# Mutations in a minibinder against an alpha/beta hydrolase

The target is an alpha/beta hydrolase from *Chromobacterium sphagni*.

Target sequence: MAQWLEALDLRGFELFAHSMGGSVAIELATLLSDRIRHLVLAEPNLDNGGGTYSRALAAWSEADYIARGHRETIQAFGVDSPNWAGSMAVASPLAVHRAAKGLIQGSSISWREQLLALTMPRCIIFGENSLPDPDTEWLPRHGIATRIVANAGHSLLWDNPAGLAAAIAGALA

Starting binder sequence: DLDFDRMNKAIFDADEDDDDFVLSFFSPLVIFKKDGDEREIYLVFFLLDKDGDDDYVRVYRLENDKLHLKYDSRS

Computed backbone of the complex, before any changes:
Amino acid sequence: MAQWLEALDLRGFELFAHSMGGSVAIELATLLSDRIRHLVLAEPNLDNGGGTYSRALAAWSEADYIARGHRETIQAFGVDSPNWAGSMAVASPLAVHRAAKGLIQGSSISWREQLLALTMPRCIIFGENSLPDPDTEWLPRHGIATRIVANAGHSLLWDNPAGLAAAIAGALA
Amino acid sequence: DLDFDRMNKAIFDADEDDDDFVLSFFSPLVIFKKDGDEREIYLVFFLLDKDGDDDYVRVYRLENDKLHLKYDSRS
């Protein structure tokens, strides 16, 4: 895990991640807390058991997902989530399915619990179209800042890239 | 300064040019690191090889709207 950080001599940096990458970023921050100055996450997966997309993906067996499920999932979600579908189309079906199953299994110490245990400044960013979300009130009560990006759903990087960039800059100020 | 439109374009351009560039996830981790008065931007991708047997990591530096490979765990 950390070999690439040592090879690149990365110290004292800020970390941004989105969605499934948010769970990975939380684990990285737990292991490398002395290297990470600020953690900013856009709609991360915090709780075991997965979400709508990961559960739909993981409902397929691995063989069936590769053979058929990847294509059908892209078609089914592409009407309302074209940016997400585009990203899926370039990803390995095997990799996507394994990631989805990993999100459902979660971690023995949940990503939410790990996030709370961190000590660096942390900010969770939500897209306006993903609201209401109880975490917009719960996280600040637990000392974790939140921000909202207008005119964006779960695919913030695509839905409102300028708004996301502004939210990250604000969080890192 | 992060520009997600430019970042996304750089990712798509790199994906088109690299037969081994198969994303295991559609968004990389983004690292911001100060270097003097500027921030360096690194993208971290967690990937599967073509045969699906092994995970690996590539780290690129985003510079001048292009990705520059800086680390590949397979090499």
């Amino acid at each position: 895990m950390a070999q690439w950080l040592e090879a690149l001599d990365l110290r004292g940096f800020e970390l941004f991640a989105h969605s499934m990458g948010g769970s990975v970023a939380i684990e990285l921050a737990t292991l490398l807390s002395d290297r990470i100055r600020h953690l900013v996450l856009a709609e991360p997966n915090l709780d075991n058991g997965g979400g709508t997309y990961s559960r739909a993906l993981a409902a397929w067996s691995e063989a069936d997902y590769i053979a058929r499920g990847h294509r059908e999932t892209i078609q089914a979600f592409g009407v309302d989530s074209p940016n997400w579908a585009g990203s899926m189309a370039v990803a390995s079906p095997l990799a996507v399915h394994r990631a989805a199953k990993g999100l459902i299994q979660g971690s023995s110490i949940s990503w939410r619990e790990q996030l709370l245990a961190l000590t660096m400044p942390r900010c969770i960013i939500f897209g306006e179209n993903s609201l209401p979300d109880p975490d917009t009130e719960w996280l600040p009560r637990h000392g974790i800042a939140t921000r909202i990006v207008a005119n964006a759903g779960h695919s913030l990087l695509w839905d409102n890239p300028a708004g996301l960039a502004a939210a990250i800059a604000g969080a890192l100020a | 300064d992060l520009d997600f439109d430019r970042m996304n374009k750089a990712i798509f351009d790199a994906d088109e040019d690299d037969d081994d560039f198969v994303l295991s996830f559609f968004s990389p981790l983004v690292i911001f690191k100060k270097d003097g008065d500027e921030r360096e931007i690194y993208l971290v991708f967690f990937l599967l090889d073509k045969d699906g047997d092994d995970d690996y990591v590539r780290v690129y530096r985003l510079e001048n709207d292009k990705l520059h490979l800086k680390y590949d765990s397979r090499s």

All structures and effects on binding described here come from computation rather than experiment.

## 1. F12Y

F12Y is predicted to leave binding essentially unchanged. In the binder's helix, F12 rests against target W158, whereas the tyrosine finds no lasting partner. Binder F25 gains contact with target M88 and V96, which may compensate, although binder F26 leaves target S87. The starting design remains the parent sequence.

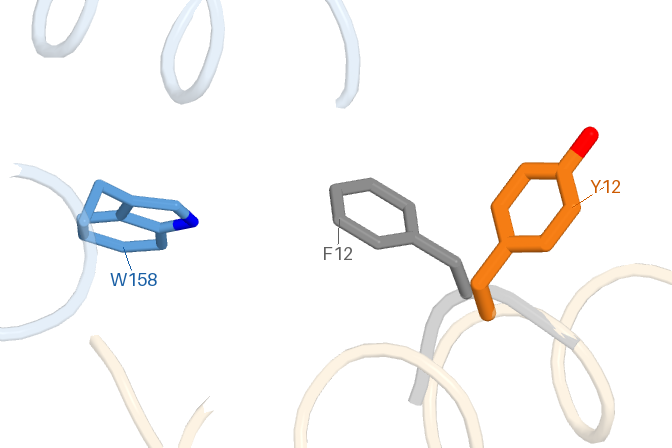
F12Y beside target W158, with the old side chain in gray, the new one in orange and the target in blue. These views use one predicted model apiece and draw its polar contacts as dashes; the discussion ignores those that don't recur across predictions.

## 2. V57I

V57I makes little difference to predicted binding and is not retained. Valine, in the binder's third strand, lies against W4 of a target helix. Isoleucine is larger by a methylene group yet only grazes that ring, so its extra bulk adds no packing.

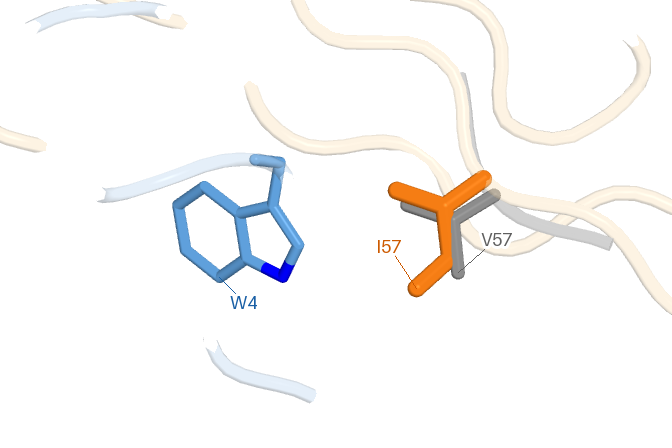
V57I beside target W4.

## 3. L23G

Predicted binding holds steady with L23G, and the parent sequence is kept. Binder loop residue L23 forms a backbone hydrogen bond with target S92, while glycine merely brushes target S92 and A95. Binder V22 also loses contact with S92, suggesting that this stretch can loosen at little cost.

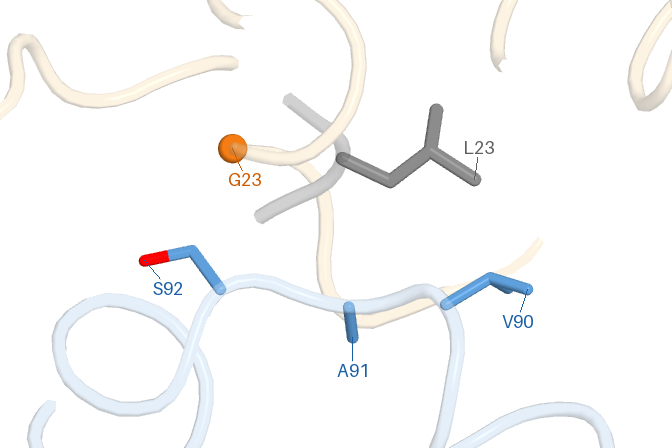
L23G with target V90, A91 and S92.

## 4. S27T

S27T is predicted to be neutral for binding and is set aside. In the binder's loop, serine only skims target H18 and L157. Threonine, with its added methyl group, settles against L157, but this small nonpolar contact brings no evident benefit.

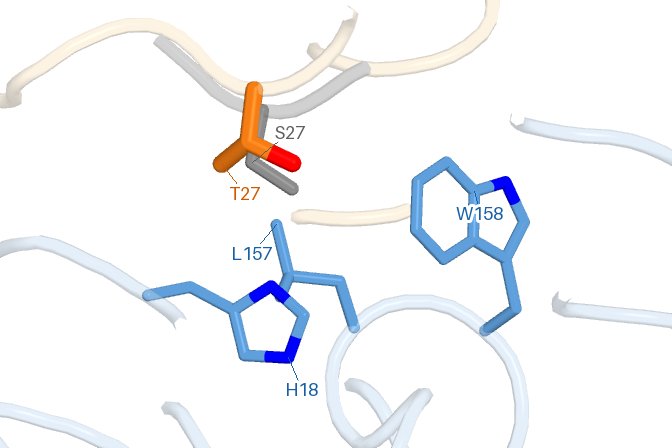
S27T with target H18, L157 and W158.

## 5. F4W

F4W is predicted to impair binding severely and is rejected. Binder helix residue F4 occupies a hydrophobic pocket formed by target F16, L157, P161, L164, A165 and I168. Tryptophan touches the same residues, but binder N8 parts from target W158, and binder K33 from target L10. The larger ring probably fits poorly and displaces the helix.

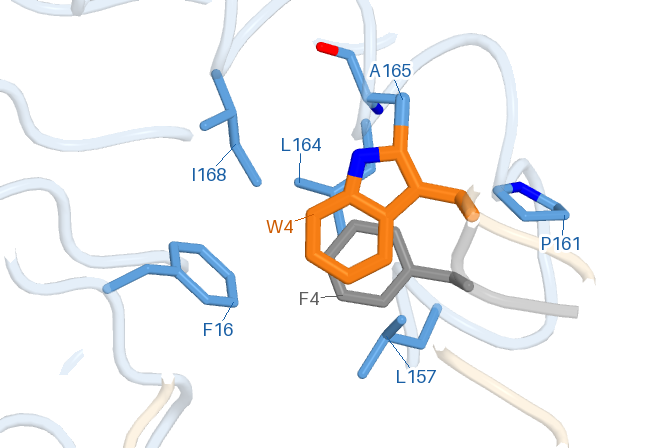
F4W among target F16, L157, P161, L164, A165 and I168.

## 6. V30P

The mutation V30P is predicted to impair binding, so valine stays. This residue in the binder's first strand meets target F16 through both packing and backbone hydrogen bonding, as does the proline. However, proline lacks an amide hydrogen and restricts the backbone, which may strain the pairing of binder and target strands.

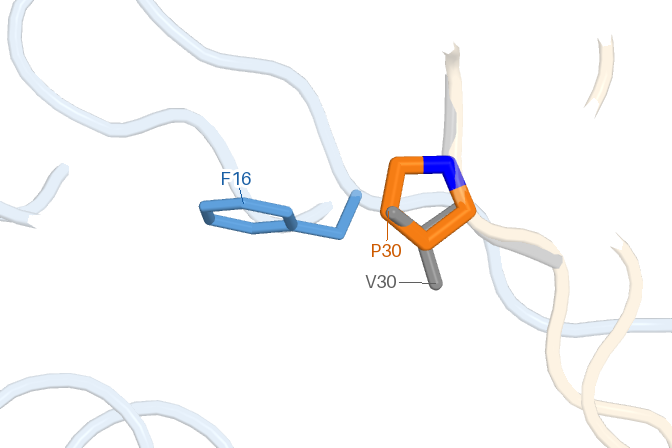
V30P beside target F16.

## 7. K33Y

No appreciable change in binding is predicted for K33Y, and lysine is kept. In the binder's first strand, K33 hydrogen-bonds to the backbone of target D9 and leans on target L10. Tyrosine gives up that bond but spreads across target L10, G12 and F13, apparently an even exchange.

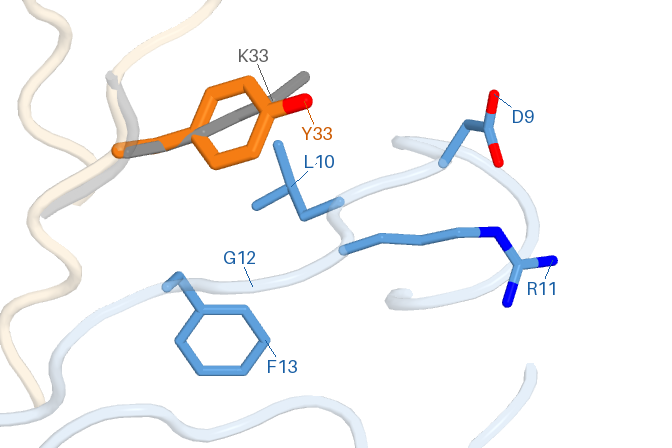
K33Y with target D9, L10, R11, G12 and F13.

## 8. D5I

D5I is predicted to impair binding and is discarded. Either side chain at this binder helix position contacts target P161, but with isoleucine, neighboring binder F4 loses target P161 and L164. The penalty may therefore arise from unseating F4.

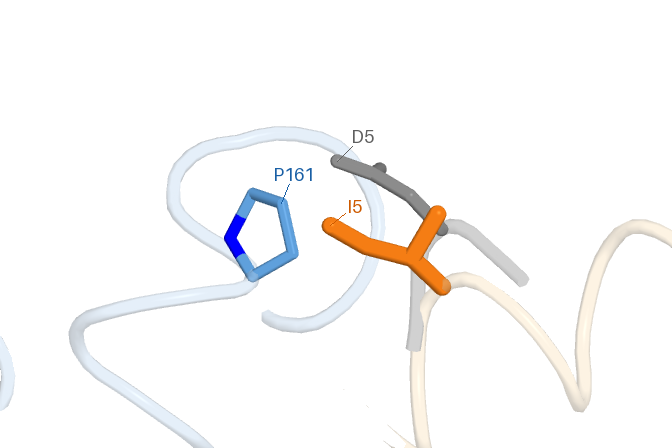
D5I beside target P161.

## 9. D15I

D15I is predicted to improve binding and enters the parent sequence. The aspartate, in the binder's helix, scarcely reaches target V90, and isoleucine makes no persistent target contact, so contacts do not explain the gain. Removing a charge near a nonpolar surface, or stabilizing the helix, could contribute.

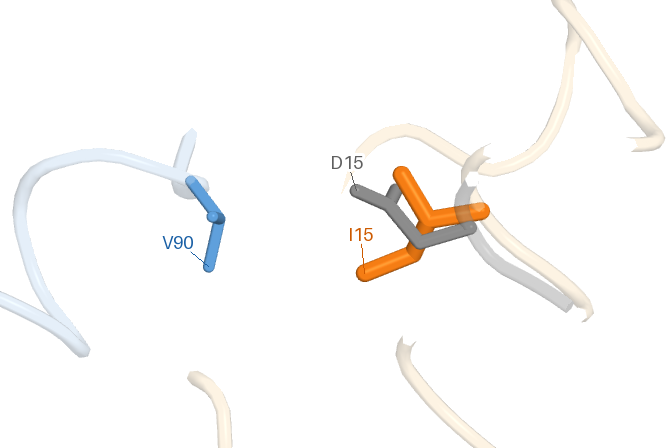
D15I near target V90.

## 10. F26R

On the new parent sequence, F26R is predicted to impair binding and is dropped. Binder loop residue F26 now lies against target V90 and W158, whereas arginine holds no stable contact. A flexible, charged side chain seems a poor substitute for a ring on this nonpolar patch.

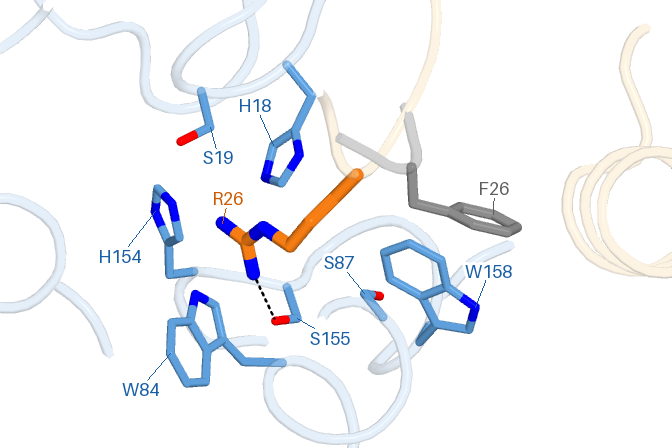
F26R with target H18, W84, S87, H154 and W158.

## 11. L23G

Repeated alongside D15I, L23G again leaves predicted binding about the same and is not adopted. This time glycine preserves the backbone hydrogen bond to target S92, although binder V22 loses S92 and binder F25 loses target M20. Both trials suggest that the leucine side chain is dispensable.

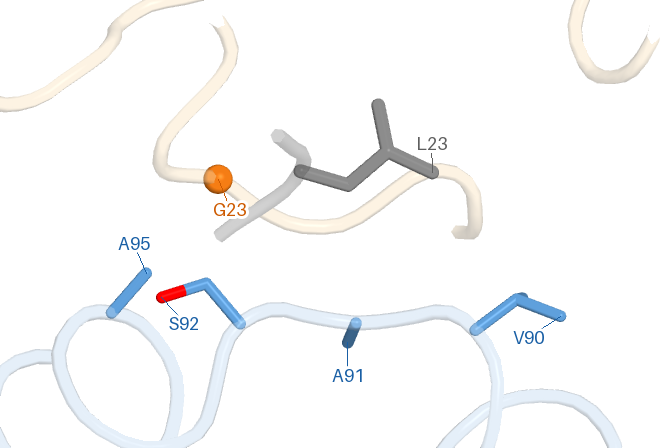
L23G with target V90, A91, S92 and A95.

## 12. F12Y

With D15I present, F12Y is predicted to improve binding, and it joins the parent sequence. Binder F12 contacts target V90 and W158. Tyrosine gives up W158, keeps V90 and adds a hydrogen bond to the backbone of target S87, while binder L48 gains contact with target R98.

The same mutation is neutral in trial 1, where that bond is absent. D15I plausibly positions the helix so that the tyrosine hydroxyl can reach a partner.

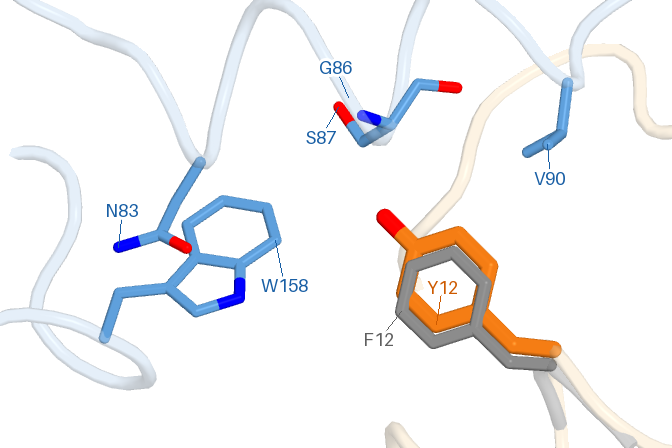
F12Y with target N83, G86, S87, V90 and W158.

## 13. L2I

L2I is predicted to impair binding, so leucine remains. Near the binder's amino terminus, either isomer only grazes target A165, leaving no local explanation. Farther away, binder L29 loses target A17 and V24, and binder I31 loses target L10. These losses may outweigh gains that include a salt bridge from binder R39 to target E14.

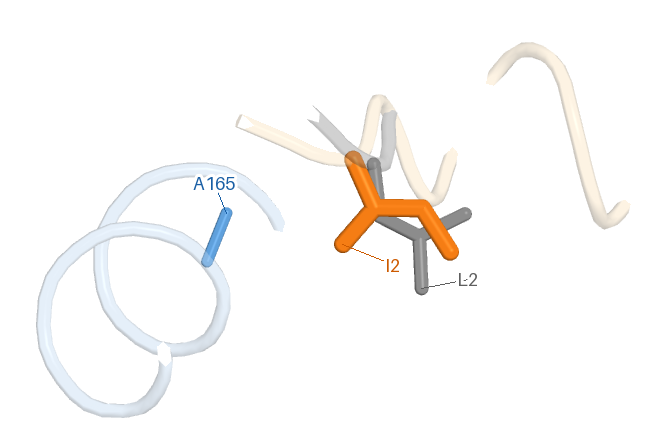
L2I near target A165.

## 14. F26P

The mutation F26P is predicted to impair binding and is not carried forward. In the binder's loop, phenylalanine spans target S87, V90 and W158, but proline reaches only S87. Binder L29 also loses part of its packing. Together with F26R, this suggests that the patch needs a large nonpolar side chain.

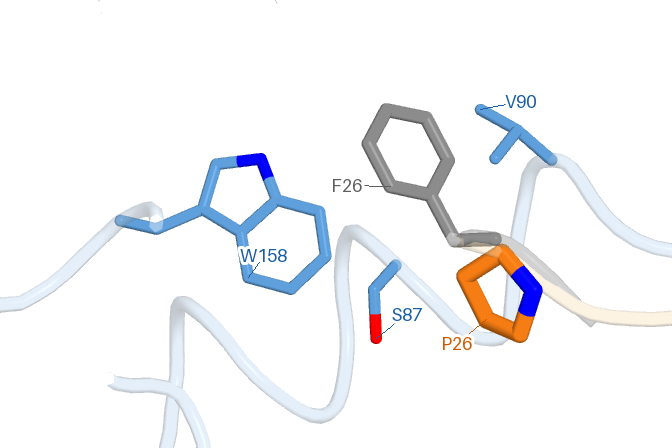
F26P with target S87, V90 and W158.

## 15. L29V

Binding is predicted to be much the same with L29V, and the parent sequence stands. From the binder's first strand, leucine contacts target L15, A17, G21, V24 and A25. Valine keeps V24 and A25 and picks up target L28, so this hydrophobic surface appears to accept either aliphatic shape.

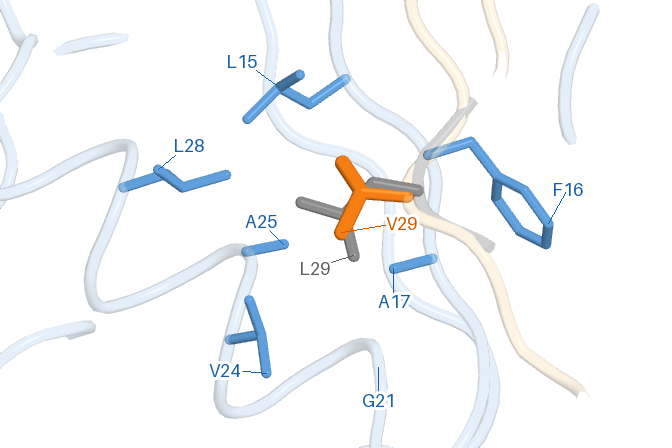
L29V with target L15, A17, G21, V24, A25 and L28.

## 16. E16Q

E16Q is predicted to impair binding, and glutamate is retained. Neither side chain at this binder helix position engages the target steadily. Binder L29 loses target A17, V24 and A25, but the contacts do not reveal how removing the charge would cause this.

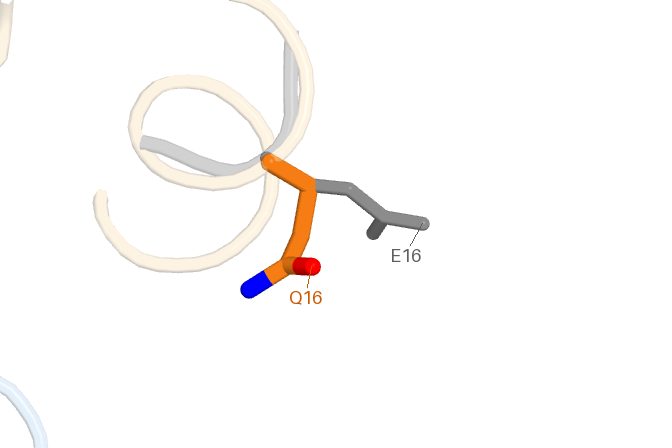
E16Q, with no target residue close enough to be drawn.

## What the target wants from a binder

The best design carries D15I and F12Y, which together are predicted to improve binding greatly over the start. Its interface is modelled with confidence, and binder Y12 and I15 both rest on target V90.

Final binder sequence: DLDFDRMNKAIYDAIEDDDDFVLSFFSPLVIFKKDGDEREIYLVFFLLDKDGDDDYVRVYRLENDKLHLKYDSRS

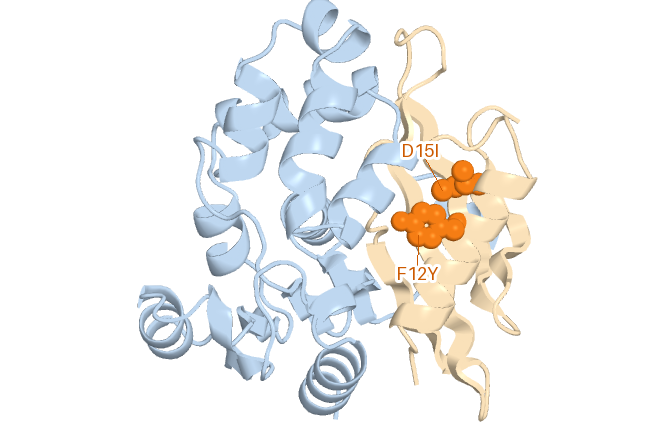
The final complex, with the target in pale blue, the binder in pale orange and the side chains changed by F12Y and D15I as orange spheres.

The predictions favor a binder that pairs with the target's strand and surrounds that pairing with hydrophobic side chains. Binder V30 and F32 make backbone hydrogen bonds to target F16 and E14, respectively, while binder I31, V44, V57, V59 and Y71 cover target W4. Most of these positions are untested by mutation.

Phenylalanine is favored at binder position 4, in the pocket around target L164, and at position 26, against target V90 and W158. Isoleucine is preferred to aspartate at position 15, and in its presence position 12 benefits from a tyrosine that hydrogen-bonds to target S87. Position 29 accepts leucine or valine, and positions 23, 27, 33 and 57 tolerate the mutations tried.

The predictions argue against a larger ring at binder position 4, isoleucine at 5, arginine or proline at 26, and proline in the paired strand at 30. They also favor keeping binder L2 and E16, even though these residues have little direct contact with the target.